The target was a DUF424 domain-containing protein from Sulfolobaceae.

Target sequence: MKVSLNIIRREGYVFVNICEPELIGKTFKEGEVNLVINKEFYEGQEVSLDYAFSLLDEANVVSIVGNKIIEEAVKRGFLKEEGVISIQGVKFAQIYNM

Starting nanobody, numbered sequentially along the chain: QVQLVESGGGLVQAGGSLRLSCAASGFTLGIPPMAWYRQAPGKQRELVAAISGNGLLLYADFVKGRFTISRGNAKNTVYLQMNSLSVEDTAVYYCATAERLTSSLRWDYWGQGTQVTVSS

Computed backbone of the complex, before any changes:
């Protein structure tokens, strides 16, 4: 599968955003909260999932947005279910590296 | 020690705009998740907006596009741009932060608050 990969460098920190392309620019509402997947932060180069996963250890924080990506990350042991947030059935998670 | 310094509150007429600022310091991760909450007299404190270090955005439904959370150029500074203000937006606005964003949306550190008053 192809995923959107955006790498942001700010103040000496490296952030990696991995998102299913179909979700970029969309807003998902659950109850009184809206999740916004801002194009500025999440639109990037389309790459294979395996390539995106090869970068998980190279960033200070990784953000993963999308049910298919999250499911595979949990399956491979990169992410635990307790770190997953779900809004309107859309899952996202953060991975924090030292 | 984690510290939050809020500014930008005040009195504004309905339909007007304000920009709130919050600076956070004392974190091991230099770009923490940050949020704005508000509390009107006699009401429960409620989320207004949040931003993660990676730029993921959460907004309360009542914001309806009128408010924008953003990070500034300065390390660990966030803003809340509030447009089209109405009397219902009158509240004390609090900045909050945590070491990491979790599913519970738990915030470990809070500022003292800044008053926003919207007159008709």
């Amino acid at each position: 599968m192809k995923v959107s990969l955006n790498i942001i460098r700010r103040e000496g920190y490296v952030f990696v955003n991995i998102c299913e392309p179909e979700l970029i620019g969309k807003t998902f509402k659950e109850g009184e909260v809206n999740l916004v997947i801002n194009k500025e932060f999440y639109e990037g180069q389309e790459v294979s999932l395996d390539y995106a996963f090869s970068l998980l250890d190279e960033a200070n924080v990784v953000s993963i947005v999308g049910n298919k990506i999250i499911e595979e990350a949990v399956k491979r042991g990169f992410l635990k279910e307790e770190g997953v947030i779900s809004i309107q059935g859309v899952k996202f998670a953060q991975i924090y590296n030292m | 020690q984690v510290q939050l310094v809020e500014s930008g509150g005040g009195l504004v007429q309905a339909g007007g705009s304000l920009r709130l600022s919050c600076a956070a310091s004392g974190f091991t991760l230099g770009i923490p998740p940050m949020a704005w909450y508000r509390q009107a007299p006699g009401k429960q404190r409620e989320l207004v907006a949040a931003i993660s270090g990676n730029g993921l955005l959460l907004y309360a439904d009542f914001v309806k596009g009128r408010f924008t959370i953003s990070r500034g150029n300065a390390k660990n500074t966030v803003y809340l741009q509030m447009n089209s203000l109405s009397v219902e937006d009158t509240a004390v606005y609090y900045c909050a932060t945590a070491e990491r964003l979790t599913s519970s949306l738990r915030w470990d550190y809070w500022g003292q608050g800044t008053q926003v008053t919207v007159s008709s």

All structures and outcomes were computational predictions, and none was confirmed by experiment.

## Trial 1: Arg100 to Leu

Changing Arg100 to Leu in the binder's CDR3 was predicted to be deleterious. The arginine had rested against target Tyr96, an association that a shorter, uncharged side chain may not have sustained. The variant could not be placed reliably, and the starting design remained the parent.

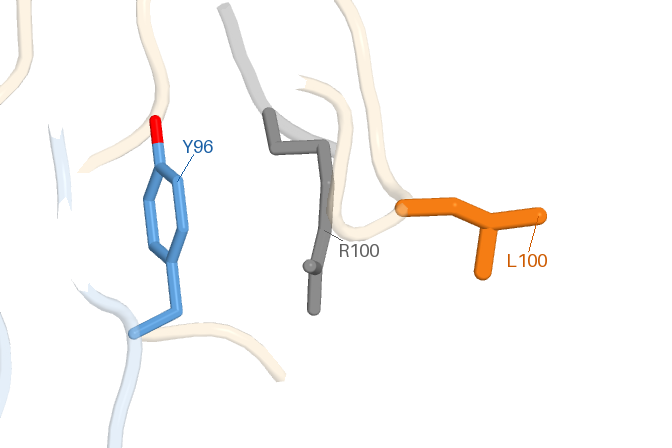
Arg100 to Leu, overlaid on the parent's pose near target Tyr96, with the old side chain gray, the new one orange and the target blue. Here and below, any dashes link polar atoms that lie close in one sampled model; only those that persist from model to model count as bonds in the text.

## Trial 2: Asn54 to Val

The predicted effect of Asn54 to Val, in CDR2, was negative. Asparagine had touched target Phe15, Val61 and Ser63 and hydrogen-bonded to Asn17 and the backbones of Val16 and Val61. Valine's branched shape may have fitted poorly, although no dependable complex emerged to show this.

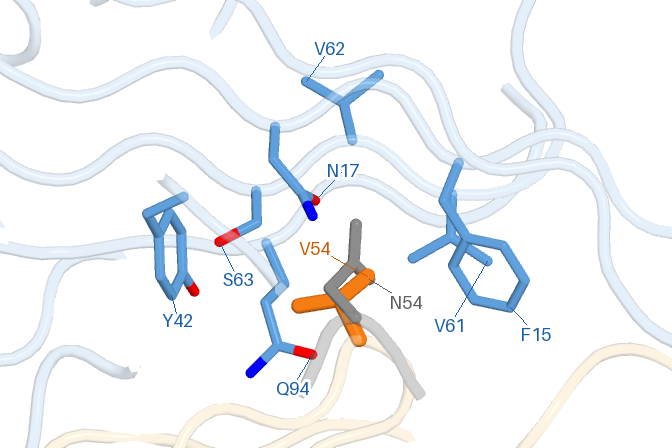
Asn54 to Val among target Phe15, Asn17, Val61 and Ser63.

## Trial 3: Ile31 to Phe

In CDR1, Ile31 to Phe was expected to enhance affinity greatly, and the variant became the parent. Phenylalanine kept the contacts with target Arg10 and Phe15 and added Glu11 and Tyr13, suggesting that a ring covered this partly aromatic patch better. Binder Leu47, Leu56 and Leu58 also gained hydrophobic contacts, while Asn54 lost several interactions.

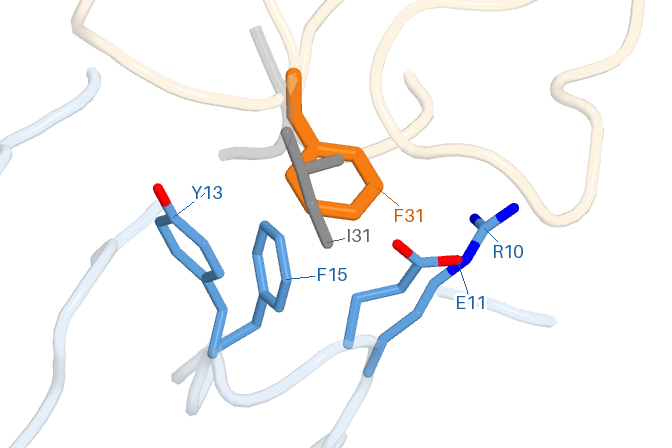
Ile31 to Phe beside target Arg10, Glu11, Tyr13 and Phe15.

## Trial 4: Tyr59 to Asp

Tyr59 to Asp, in CDR2, had a strongly negative predicted effect. Aspartate retained the backbone pairing with target Asn34 and added a hydrogen bond to it, but gave up the packing against Val36. The new bond apparently could not replace that nonpolar cover, and binder Leu56 and Leu58 lost contacts too.

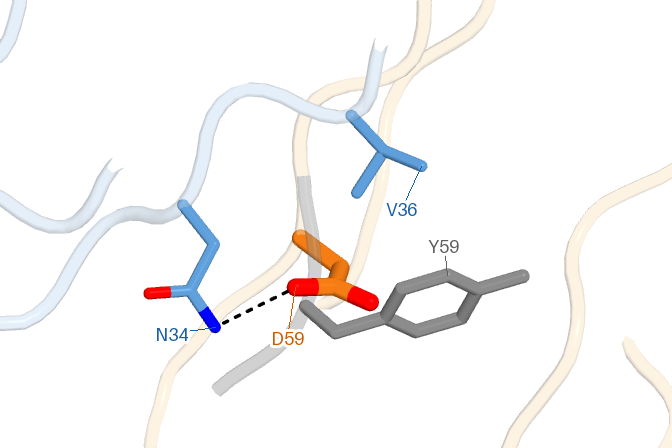
Tyr59 to Asp beside target Asn34 and Val36.

## Trial 5: Phe31 to Tyr

The edit of Phe31 to Tyr was predicted to be neutral, so the parent kept phenylalanine. The ring still met target Arg10, Tyr13 and Phe15, though no longer Glu11, and the added hydroxyl seemed to be tolerated without contributing.

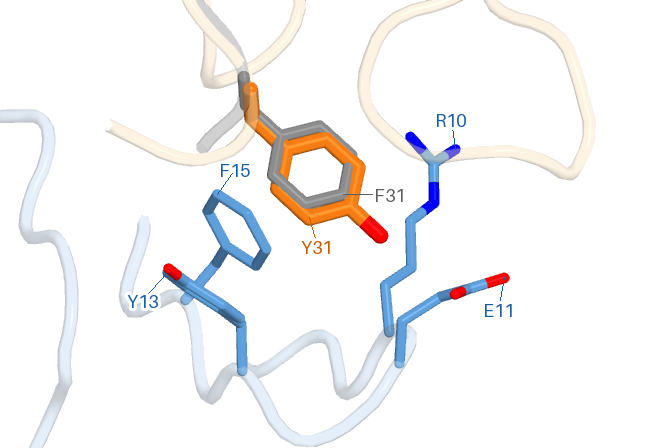
Phe31 to Tyr beside target Arg10, Glu11, Tyr13 and Phe15.

## Trial 6: Leu57 to Thr

A large reduction in affinity was expected from Leu57 to Thr in CDR2. Leucine had paired its backbone with target Val36 while lying against Val36 and Asn38. The variant's placement was uncertain, but threonine may have been too short to span these residues.

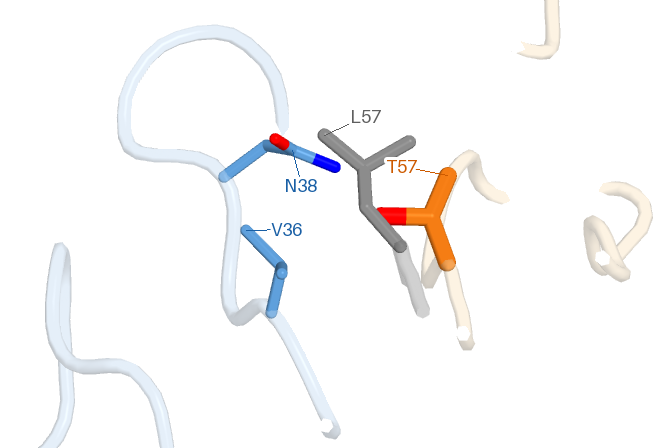
Leu57 to Thr near target Val36 and Asn38.

## Trial 7: Leu57 to Phe

Leu57 to Phe was predicted to be strongly deleterious. No reliable arrangement was obtained, so it could only be inferred that a rigid ring suited the surface at target Val36 and Asn38 less well than leucine.

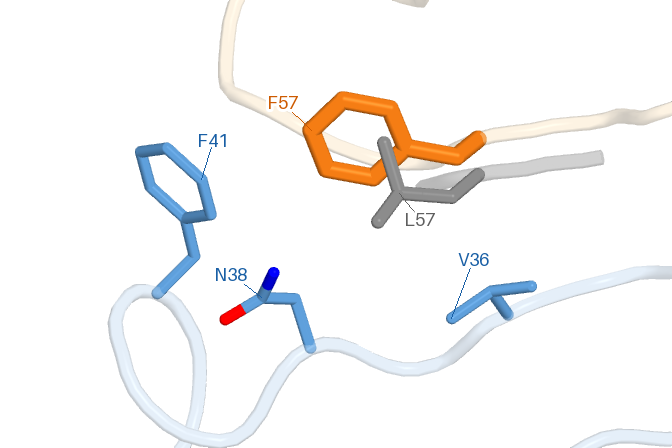
Leu57 to Phe near target Val36, Asn38 and Phe41.

## Trial 8: Asn54 to Pro

Asn54 to Pro was predicted to be beneficial and was carried forward. In this parent, asparagine touched only target Ser63. Proline reached Val61 and Gln94 as well, and its backbone hydrogen-bonded to Asn17. Its compact ring probably filled the site better and may have steadied CDR2 in a way valine could not.

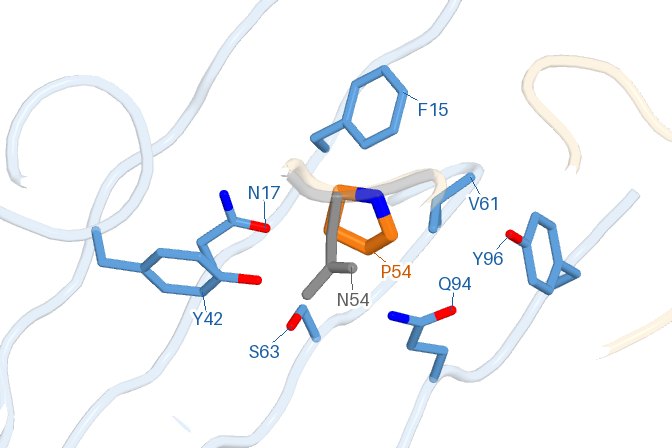
Asn54 to Pro among target Asn17, Val61, Ser63 and Gln94.

## Trial 9: Phe31 to Trp

For Phe31 to Trp, the predicted effect was strongly negative. Tryptophan held on to target Arg10 and Phe15 but lost Glu11, Tyr13 and a backbone hydrogen bond to Tyr96. Contacts around binder Pro54 also shifted, suggesting that the larger ring displaced the neighboring loop.

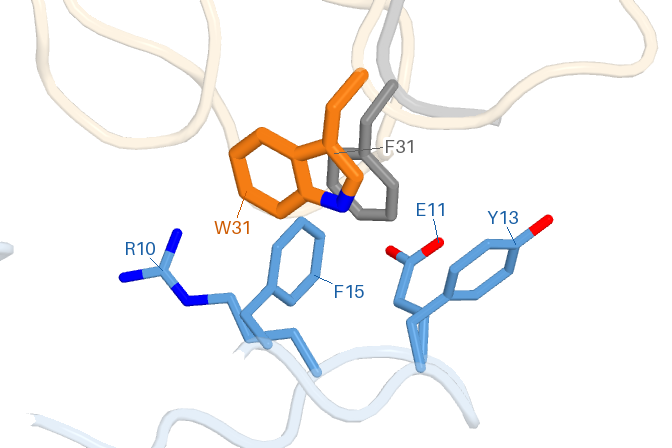
Phe31 to Trp beside target Arg10, Glu11, Tyr13 and Phe15.

## Trial 10: Ser103 to Thr

In CDR3, Ser103 to Thr was expected to reduce affinity sharply. Both residues hydrogen-bonded to the backbone of target Ser86, so local contacts did not explain the result. Among changes elsewhere, binder Pro54 left target Ser63 and Gln94, possibly an indirect response to the added methyl group.

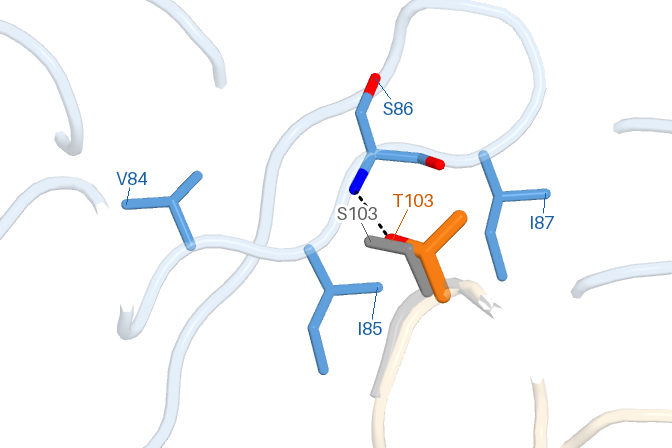
Ser103 to Thr near target Val84, Ile85, Ser86 and Ile87.

## Trial 11: Leu57 to Gln

Leu57 to Gln left predicted affinity essentially unchanged and was not adopted. The backbone pairing with target Val36 persisted, and a hydrogen bond to Asn38 apparently compensated for leucine's packing. This position thus accepted a flexible polar side chain.

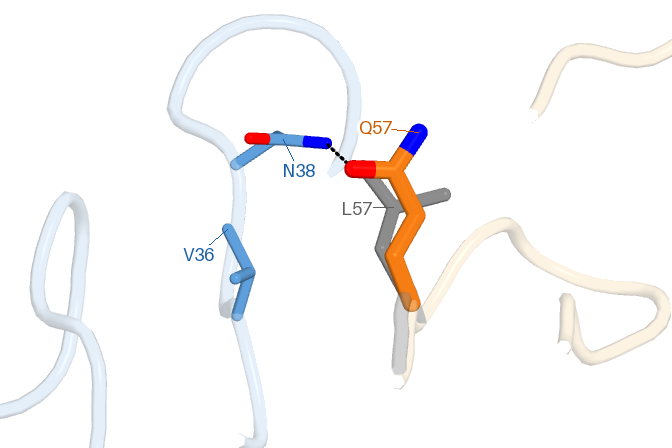
Leu57 to Gln near target Val36 and Asn38.

## Trial 12: Leu56 to Arg

The predicted effect of Leu56 to Arg, in CDR2, was severely negative. Leucine had occupied a hydrophobic site formed by target Ile37, Tyr42, Val65 and Phe92. Burying a charge there was probably costly, although the variant gave no trustworthy binding geometry.

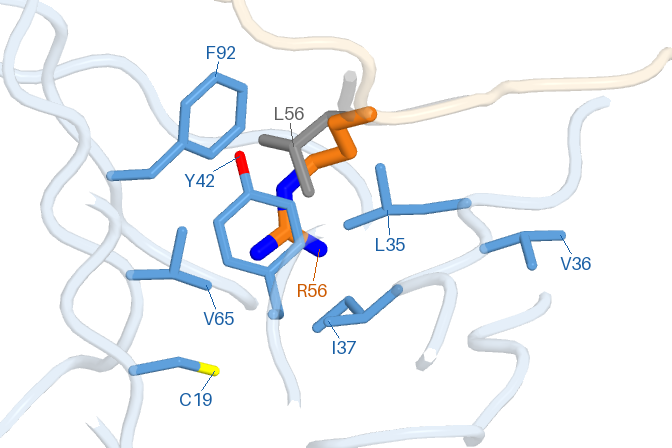
Leu56 to Arg, overlaid on the parent's pose among target Ile37, Tyr42, Val65 and Phe92.

## Trial 13: Gly55 to Tyr

Gly55 to Tyr, in CDR2, was predicted to be highly deleterious. Glycine had only grazed target Phe41 and Tyr42, whereas tyrosine lay against Ile8, Phe15, Asn17 and Phe41. However, binder Gly30 and Phe31 lost contacts, suggesting that the added bulk was accommodated at the expense of CDR1.

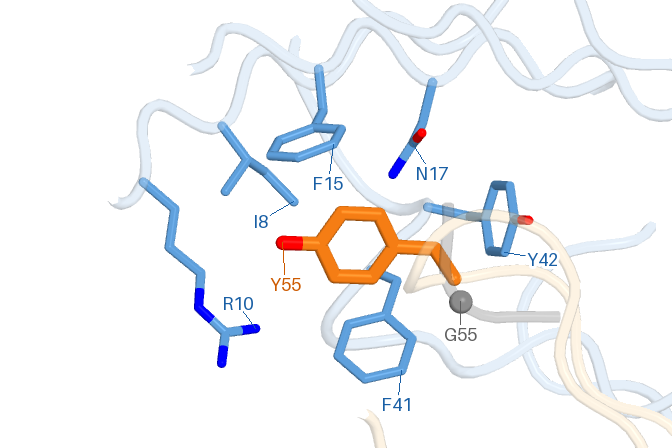
Gly55 to Tyr among target Ile8, Phe15, Asn17, Phe41 and Tyr42.

## Trial 14: Phe31 to Gln

Changing Phe31 to Gln was expected to reduce affinity substantially. Of the ring's target partners, glutamine retained only Phe15. Together with the isoleucine, tyrosine and tryptophan variants, this pointed to a preference for a single aromatic ring.

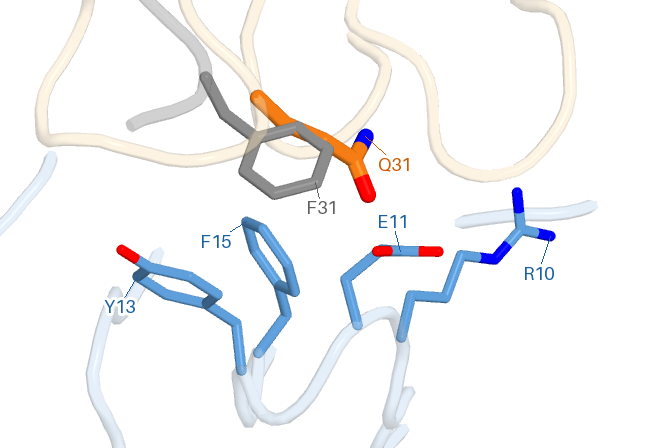
Phe31 to Gln beside target Arg10, Glu11, Tyr13 and Phe15.

## Trial 15: Gly30 to Ser

Gly30 to Ser, in CDR1, had a negative predicted effect. Glycine's backbone hydrogen bond to target Tyr13 gave way to a side-chain bond and packing with the same residue. These contacts did not account for the decline, which may have reflected lost backbone freedom.

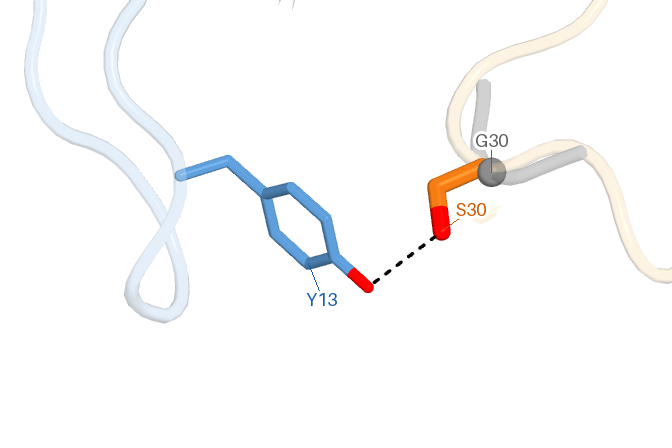
Gly30 to Ser beside target Tyr13.

## Trial 16: Leu58 to Tyr

A strongly deleterious effect was predicted for Leu58 to Tyr in CDR2. Tyrosine preserved the contacts with target Val33 and Leu35 but lost Ile87, while CDR3 lost interactions with target Phe92 and Ser86. The larger, more polar side chain probably fitted this aliphatic surface poorly.

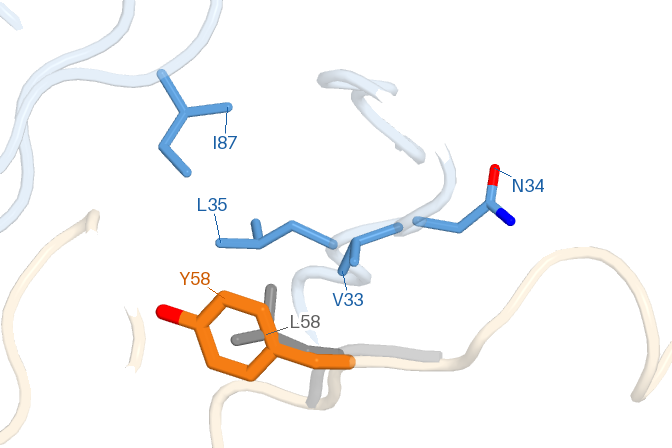
Leu58 to Tyr near target Val33, Leu35 and Ile87.

## Trial 17: Ser52 to Leu

Ser52 to Leu, in CDR2, was expected to enhance affinity and was retained. It exchanged a hydrogen bond to target Gln94 for hydrophobic contact with Phe92. Binder Pro54 gained target Phe41 and Tyr42 as partners, and binder Gly55 paired with the backbone of target Asn38. These gains apparently outweighed CDR1's losses at target Arg10, Glu11 and Tyr13.

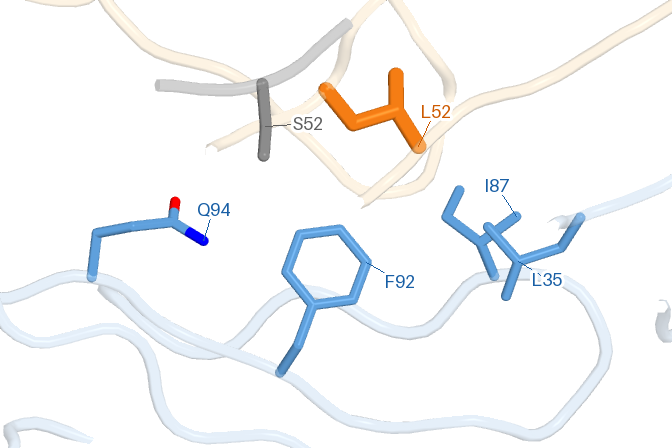
Ser52 to Leu among target Leu35, Ile87, Phe92 and Gln94.

## Preferences of the target

The best design combined Ile31 to Phe, Asn54 to Pro and Ser52 to Leu, and its predicted binding was far better than that of the starting nanobody.

Final sequence: QVQLVESGGGLVQAGGSLRLSCAASGFTLGFPPMAWYRQAPGKQRELVAAILGPGLLLYADFVKGRFTISRGNAKNTVYLQMNSLSVEDTAVYYCATAERLTSSLRWDYWGQGTQVTVSS

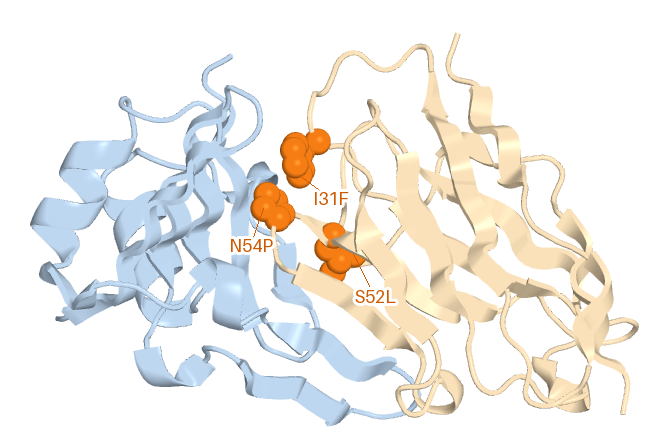
The final complex, with the target pale blue, the binder pale orange and side chains differing from the start as orange spheres.

The predictions favored an interface built around CDR2, with binder Gly55, Leu57, Tyr59 and framework Asp61 pairing backbone to backbone with target Asn38, Val36, Asn34 and Glu32, respectively. Leucines at binder positions 52, 56 and 58 suited the adjoining hydrophobic surface, which included target Val33, Leu35, Tyr42, Val65 and Phe92. The binder did best with proline at 54, leucine or glutamine at 57, tyrosine at 59, and a single aromatic ring at 31 against target Phe15. In CDR3, Leu101 and Leu105 covered target Ile85 and Ile87, while binder Ser103 bonded to the target backbone.

The predictions disfavored arginine at binder position 56, aspartate at 59, valine at 54, threonine at 57 or 103, and the aromatic rings tried at 55, 57 and 58. They likewise favored keeping Gly30 and Arg100 and avoiding tryptophan or glutamine at 31.